The target was protein GrpE from Legionellales, possibly a single domain of it.

Target sequence: MQDEKPKDWKKIIEEAEQEASETSDSTEGLPQDTIASHPEYIELNNKLDTANQTADEHKEKAARAYAELENVRRRAERDVANAHRYGQDKLINSLLPVLDSLEQAISLAESNSAMAEGLALTLKLFLDTLTKFEVQEINPEGQMFNPEEHEAMSMQVLPDAKPNSVVTVFQKGYRLAGRVIRPARVIVAKNA

Starting minibinder sequence: NKKEEMIKEIREIAQELLKYIKKLQKAKKKGGKKGKKKMRKALKKLEKNLRKLLKALKELAKLQ

Modelled complex:
């Protein structure tokens, strides 16, 4: 679709007004009251008003169309970004059971400490690589309980611990790009 | 499309890792000389596949 060139509308209207004014000047000496009462002047002025109204209507329609286009564009861009984010979430979520199971496997390998240490080092390198995908571990042992990132499994009476502090991390949590995808499952201290 | 193929490979390697973790658990329950031998084999397979997963993840990061 080709765009109209609306910047000339004001000039077109001004030219029509000047032509009408030149005609009006030549009739000023007549017995009629004013040029505004001539049938030809009234008809031209009505045509000008109609043209102006039509131009305003098109301008408003164009403005609404551009606004709607911009809203559609922004929504489409948001939908694309959300789709990419959803795909990354799905991949990372499928890796979380692997991370949990690898930590368990390291614990089970106590009878072969050299292999367990090698596996632990490789797991650390894997976790470090995941930070490039903006994945961060939530391991809040010794920190205060945070209900936005932690899920309390139980509370334990510990007189020497700060109330509402995390005593034990039962299962580590994870963030992706600042958003919690799995909270840490923890045991929280309480007063007796 | 290459990115999607690498994501599929990462998921397949992750499934292999879970398989060997289950074998490790069974070997721990069996115990004894046979169990310890099976544990060493499962641990070697786990480390090998974890290194494959790390390599695939690093390759995927380069496509980002």
């Amino acid at each position: 679709m080709q765009d109209e060139k609306p910047k000339d509308w004001k000039k077109i209207i001004e030219e029509a007004e000047q032509e009408a004014s030149e005609t009006s000047d030549s009739t000023e000496g007549l017995p009629q009251d004013t040029i505004a009462s001539h049938p030809e002047y009234i008809e031209l002025n009505n045509k000008l008003d109609t043209a102006n109204q039509t131009a305003d209507e098109h301008k408003e329609k164009a403005a609404r169309a551009y606004a709607e286009l911009e809203n559609v564009r922004r929504r489409a861009e948001r939908d694309v970004a959300n789709a990419h984010r959803y795909g990354q979430d799905k991949l990372i979520n499928s890796l979380l059971p692997v991370l949990d199971s690898l930590e368990q496997a390291i614990s089970l390998a106590e009878s072969n400490s050299a292999m367990a240490e090698g596996l632990a080092l490789t797991l650390k390198l894997f976790l470090d690589t995941l930070t490039k995908f903006e994945v961060q571990e939530i391991n809040p042992e010794g920190q205060m309980f945070n209900p936005e990132e932690h899920e309390a499994m139980s509370m334990q009476v510990l007189p020497d611990a700060k109330p509402n502090s995390v005593v034990t991390v039962f299962q580590k949590g994870y963030r992706l790009a600042g958003r919690v995808i799995r909270p840490a499952r923890v045991i929280v201290a309480k007063n007796a | 499309n290459k990115k999607e193929e690498m994501i599929k490979e990462i998921r397949e390697i992750a499934q292999e890792l879970l398989k060997y973790i289950k074998k490790l658990q069974k070997a721990k329950k069996k115990g004894g000389k046979k169990g310890k031998k099976k544990m060493r084999k499962a641990l070697k397979k786990l480390e090998k596949n974890l290194r494959k997963l790390l390599k695939a993840l690093k390759e995927l990061a380069k496509l980002q």

All structures and binding outcomes here were computed, and none was tested by experiment.

Step 1 introduced L17I, L54N and K58I into the starting binder, the first template. L17 had rested on target V98, L54 had lain against L125, F126 and T129, and K58 had grazed T129. Once these mutations were in the sequence, predicted affinity was higher, and all three entered the template. I17 reached L102 as well as V98, while I58 still only grazed T129. N54 left L125 but kept F126 and hydrogen-bonded to T129. An amide suits a threonine hydroxyl, though no mutation could be credited alone.

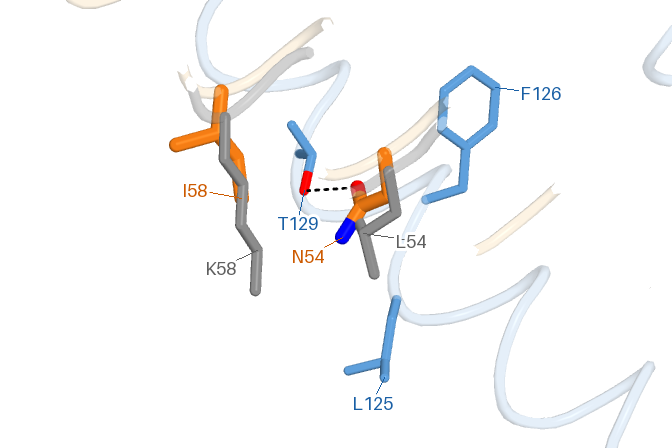
L54N and K58I beside target L125, F126 and T129, with old side chains gray, new ones orange and target residues blue. Dashes in these pictures mark polar contacts in a single prediction; the description keeps to bonds found in a majority of the models.

Step 2 combined L24I, E47T and R51D. L24 had touched target A105, E47 had sat against G118 and hydrogen-bonded to T122, and R51 had brushed T122. Against the template, the predicted advantage went to the template by a wide margin. The variant could not be placed reliably. The shorter T47 may have failed to reach T122, but the other mutations were also suspects.

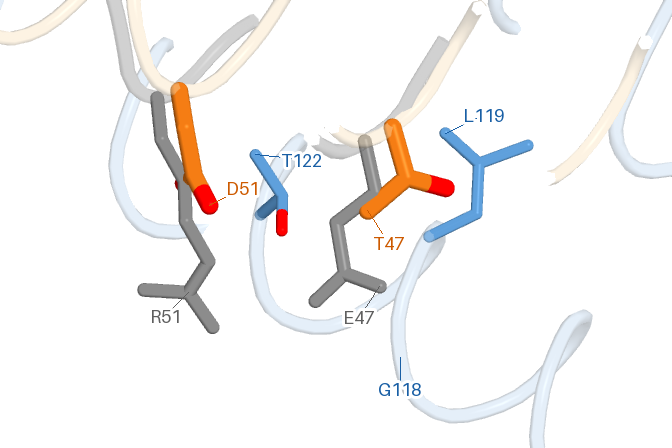
E47T and R51D with target G118, L119 and T122.

Step 3 made L24K, A61L and Q64R. L24 had contacted target A105, A61 had leaned on F133, and Q64 had hydrogen-bonded to Q88. The result was predicted to be a much poorer binder than the template, with no dependable binding geometry. A charge beside A105 or crowding at F133 could have been responsible.

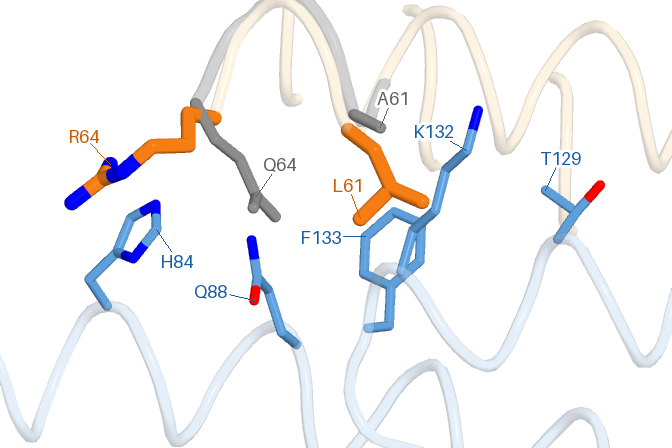
A61L and Q64R, laid onto the template's pose, with target H84, Q88, T129, K132 and F133.

Step 4 paired R11Y with I58Q. R11 had skimmed target K90, L91 and S94, and I58 had skimmed T129. Compared with the template, the pair produced far looser modelled binding. No trustworthy complex emerged, and such faint original contacts did little to explain why.

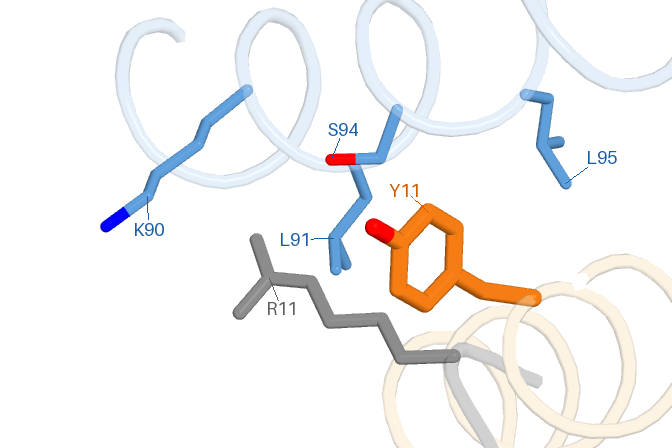
R11Y near target K90, L91, S94 and L95.

Step 5 tried A14Q and L50E. A14 had lightly touched target L95 and V98, while L50 had nestled among L102, T122, L123 and F126. In a word, the prediction was worse, and greatly so. The binder's placement became uncertain. Burying a carboxylate in that largely hydrophobic patch was probably costly, and Q14 may also have been too bulky.

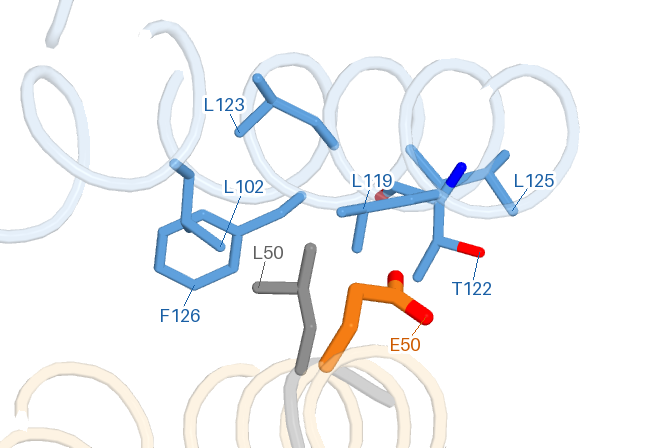
L50E, laid onto the template's pose, among target L102, L119, T122, L123, L125 and F126.

Step 6 brought in L18E, L24I and E47W. L18 had covered target V98, L24 had met A105, and E47 had adjoined G118 and bonded to T122. With these in the sequence, predicted affinity was much lower, and no credible pose was found. E18 put a charge where a nonpolar contact had been, and W47 swapped a hydrogen-bond acceptor for a large ring. L24I, shared with step 2, could also have contributed.

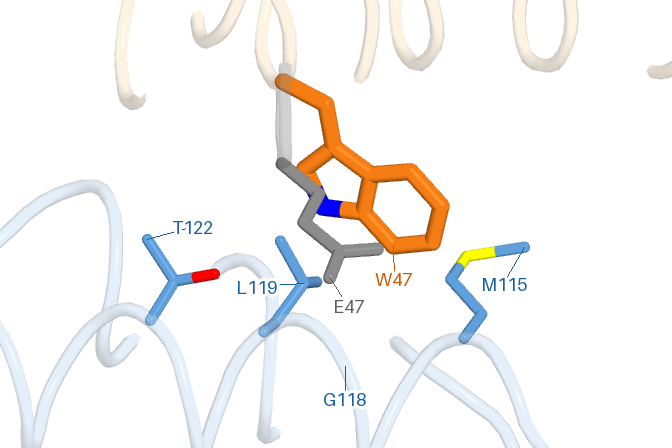
E47W beside target M115, G118, L119 and T122.

Step 7 grouped R11Y, K29R and L63V. R11 had made glancing contact with target K90, L91 and S94, while K29 and L63 had no persistent partners. Set against the variant, the template held a large predicted advantage. The binding mode was unresolved. R11Y also appeared in step 4, which cast suspicion on the tyrosine without isolating it.

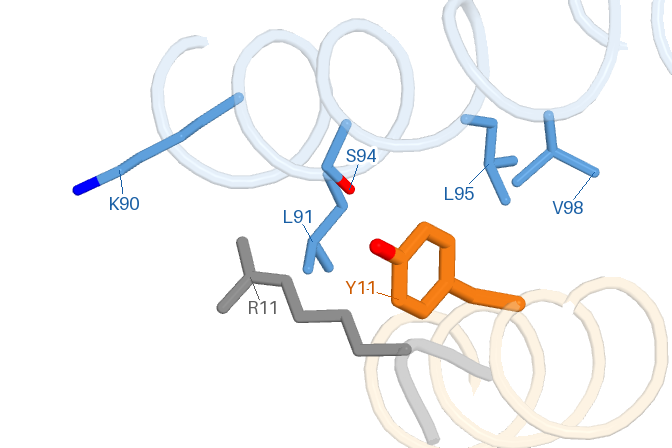
R11Y with target K90, L91, S94, L95 and V98.

Step 8 joined Y20T with K29R. Neither original residue had touched the target consistently. The variant was likely a better binder than the template, according to the prediction, and both mutations were carried forward. T20 and R29 made no lasting target contacts either, so the interface did not explain the gain. An effect on the binder's own helices was possible.

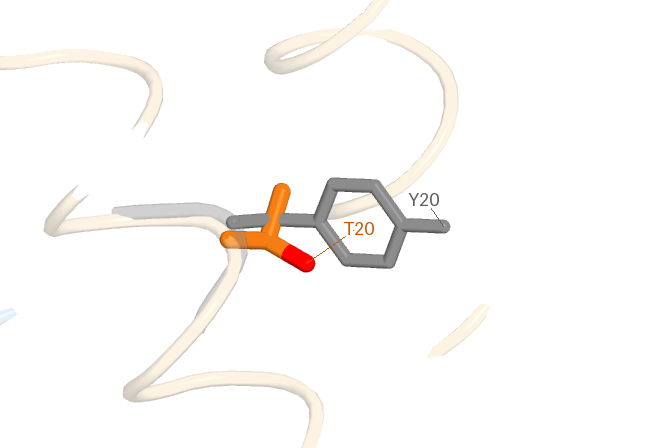
Y20T, with no target residue close enough to be drawn.

Step 9 made Q25M, L50V and N54L. Q25 had brushed target Q104 and L108, L50 had engaged L102, T122, L123 and F126, and N54 had touched F126 and bonded to T129. Relative to the template, these produced much looser predicted binding. M25 met A105 and L54 regained L125 at the cost of the hydrogen bond, but V50 held only T122. Elsewhere, binder L18 and L24 gained contacts, while K3, I7 and I17 lost target H84, L91 and L102, respectively. Thinner packing around position 50 was a plausible contributor.

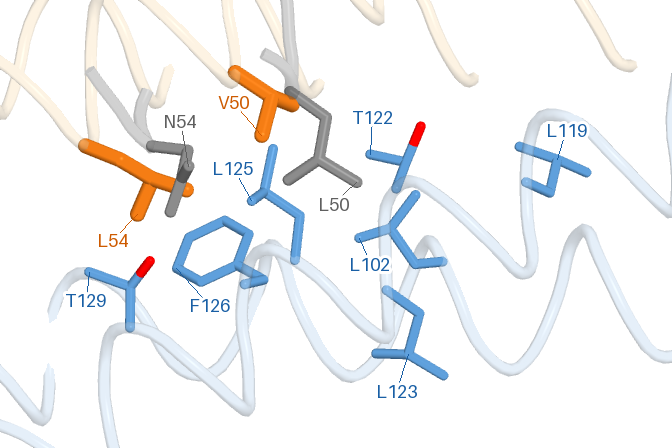
L50V and N54L with target L102, L119, T122, L123, L125, F126 and T129.

Step 10 coupled K3I with I21V. K3 had lain against target H84 and hydrogen-bonded to it, and I21 had pressed on S101 and L102. The short verdict on predicted binding was much worse. No reliable arrangement was obtained. Isoleucine could not supply the bond to H84, though the share due to V21 was unknown.

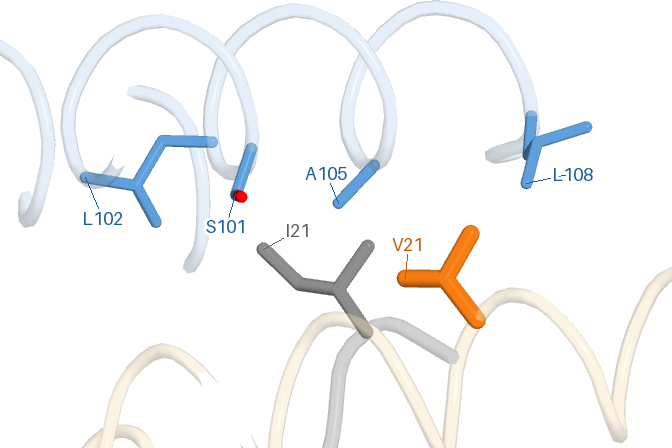
I21V near target S101, L102, A105 and L108.

Step 11 tested L50V alone, at the leucine seated among target L102, T122, L123 and F126. Once it was in the sequence, computed affinity was far lower. V50 kept those partners except L123. Binder I7 lost target L91 and binder L57 lost L130, despite new contacts from Q25, L46 and N54. In this template, the shorter valine seemed to underfill the patch and disturb the fit farther away.

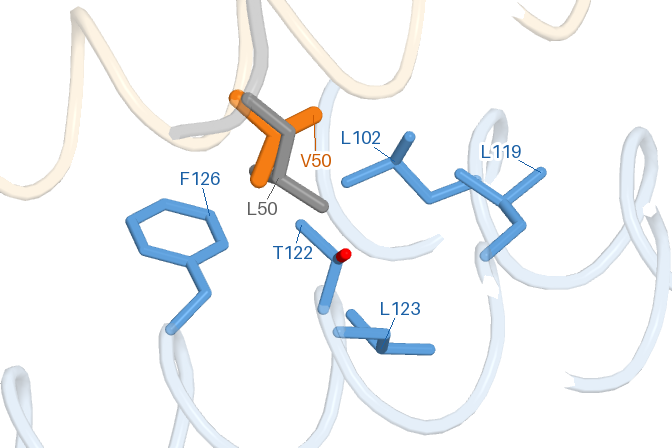
L50V among target L102, L119, T122, L123 and F126.

Step 12 combined I21V, L24V and L46F. I21 had contacted target S101 and L102, L24 had contacted A105, and L46 had contacted L119. Between variant and template, the predicted advantage lay with the template. V21 kept only S101, V24 shifted to L108, and F46 spread across S101, L102, A105 and L119. Binder R11, L18 and Q25 gained contacts, but K3, I17 and R40 lost target H84, L102 and M115, respectively. The ring may have displaced neighbouring contacts as it made its own.

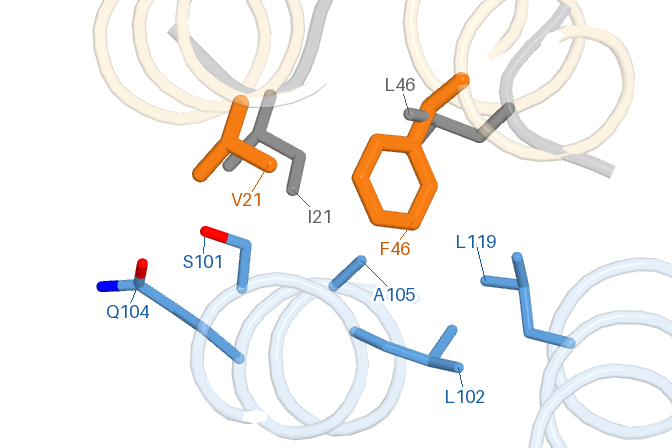
L46F and I21V with target S101, L102, Q104, A105 and L119.

Step 13 changed only A14, which had grazed target L95 and V98, to arginine. A14R was predicted to make a much poorer binder than the template. R14 lay along S94 and V98 and hydrogen-bonded to the S94 backbone. However, binder K3 lost its bond to target H84, and L57 lost T129 and L130. A long side chain here probably levered the binder out of place, which would also fit the glutamine in step 5.

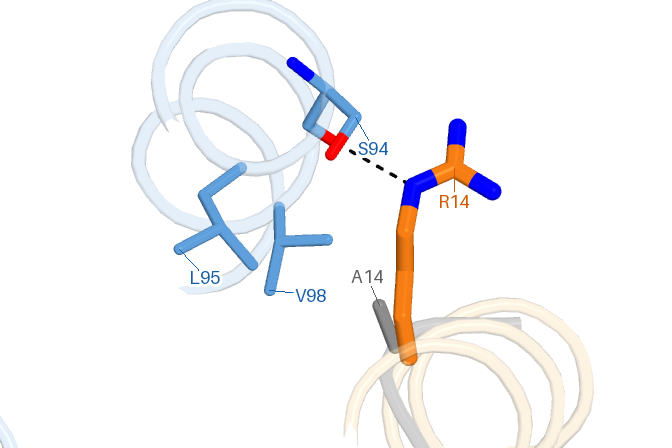
A14R beside target S94, L95 and V98.

Step 14 made L50Q, replacing the leucine that met target L102, T122, L123 and F126. Compared with the template, it produced far looser modelled binding, and the binder had no convincing position. Even an uncharged polar group seemed ill suited to this patch, where an amide would shed water and find few partners.

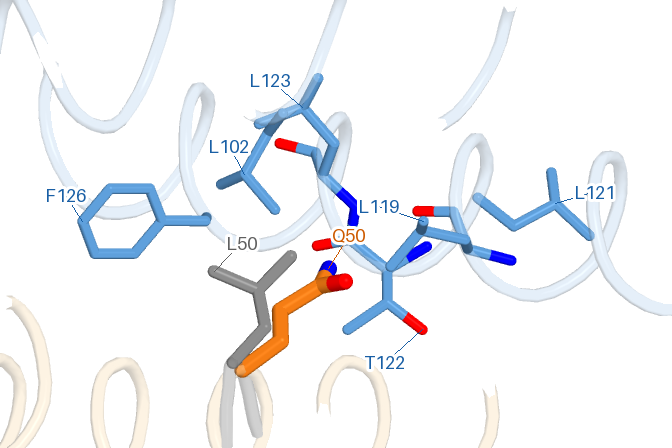
L50Q, laid onto the template's pose, with target L102, L119, L121, T122, L123 and F126.

Step 15 paired K28L with L50V. K28 had rested on target L108, and L50 on L102, T122, L123 and F126. Summed up in a word, the prediction was neutral, and the template was retained. L28 reached both L108 and A109, while V50 held just T122 and F126. Binder Q25 bonded to target Q104 and the S101 backbone, and L18 gained P97, though K3, I17 and L24 lost contacts. Since L50V alone had fared badly on this template, K28L appeared to compensate, perhaps through its added nonpolar contact.

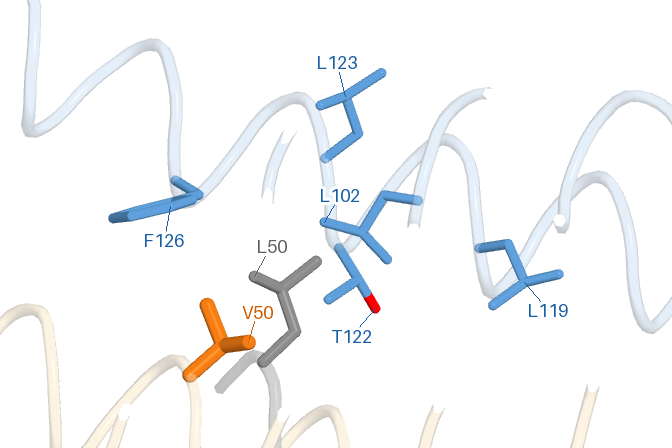
L50V with target L102, L119, T122, L123 and F126.

Step 16 introduced K28A, R51Y and Q64S. K28 had touched target L108, R51 had hydrogen-bonded to T122, and Q64 had met H84 and bonded to Q88. With these in place, predicted affinity was much lower. Each new residue only skimmed the old partners. Binder E47 also lost its bond to T122, although Q25 gained one to Q104. The combined loss of packing and hydrogen bonds was the likely cause.

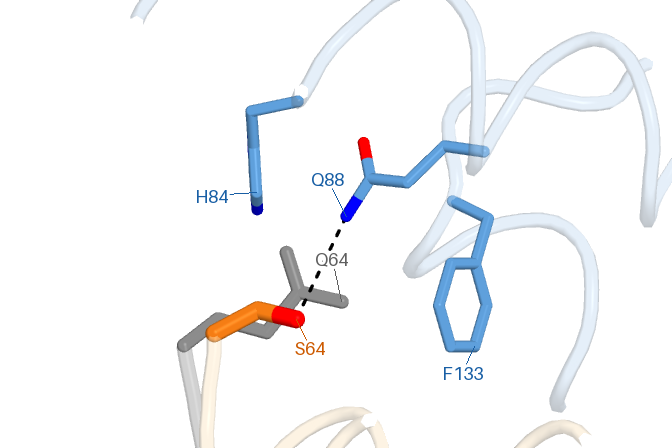
Q64S near target H84, Q88 and F133.

Step 17 made I21S, at the isoleucine lying against target S101 and L102. Against the template, the variant had a large predicted advantage and replaced it. S21 only grazed S101, but binder L18 gained target P97, L46 gained L102, and Q25 hydrogen-bonded to Q104. Removing bulk may have let those neighbours settle closer. Valine, still branched and never tested alone here, had brought no such improvement in its combinations.

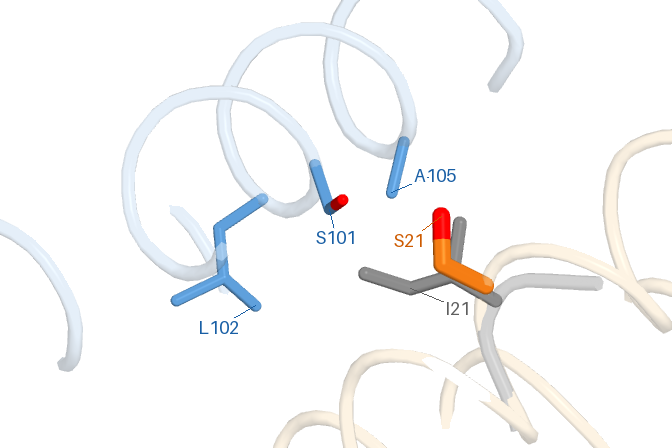
I21S with target S101, L102 and A105.

The best design carried L17I, Y20T, I21S, K29R, L54N and K58I. It was predicted to bind far better than the starting binder, with a confidently modelled interface.

Final sequence: NKKEEMIKEIREIAQEILKTSKKLQKAKRKGGKKGKKKMRKALKKLEKNLRKLNKALIELAKLQ

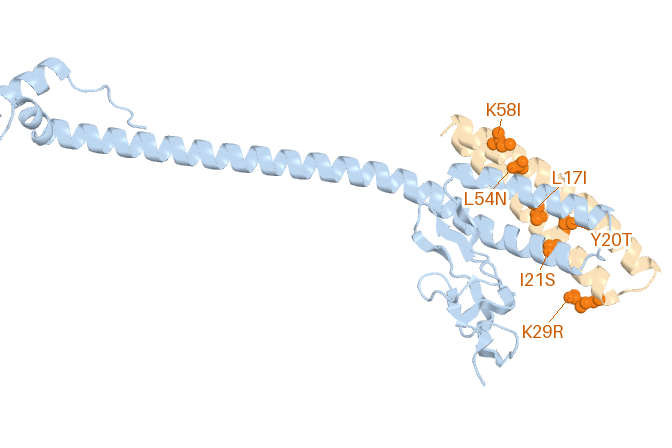
The final complex, with the target pale blue, the binder pale orange and side chains that differ from the start as orange spheres.

The predictions favored a mostly nonpolar face spanning both binder helices. On the first, I7 met target L91, I17 and L18 covered P97, V98 and L102, and L24 met A105 and L108. On the second, L43 and L46 covered target A109, M115, L102 and L119, while L53, L57, L60 and A61 lined the stretch from F126 to F133. The clearest preference was for leucine at binder position 50, against target L102, T122, L123 and F126. Polar side chains were accommodated where they found partners: binder Q25 with target Q104, E47 with T122, and N54 with T129.

The predictions also favored small residues at binder positions 14 and 21, alanine and serine respectively. They disfavored a long side chain at 14, polar or charged residues at 50, and valine at 50 unless accompanied by K28L. Variants that replaced L24 or E47, or carried R11Y, also fared poorly, though those mutations were only seen in combination.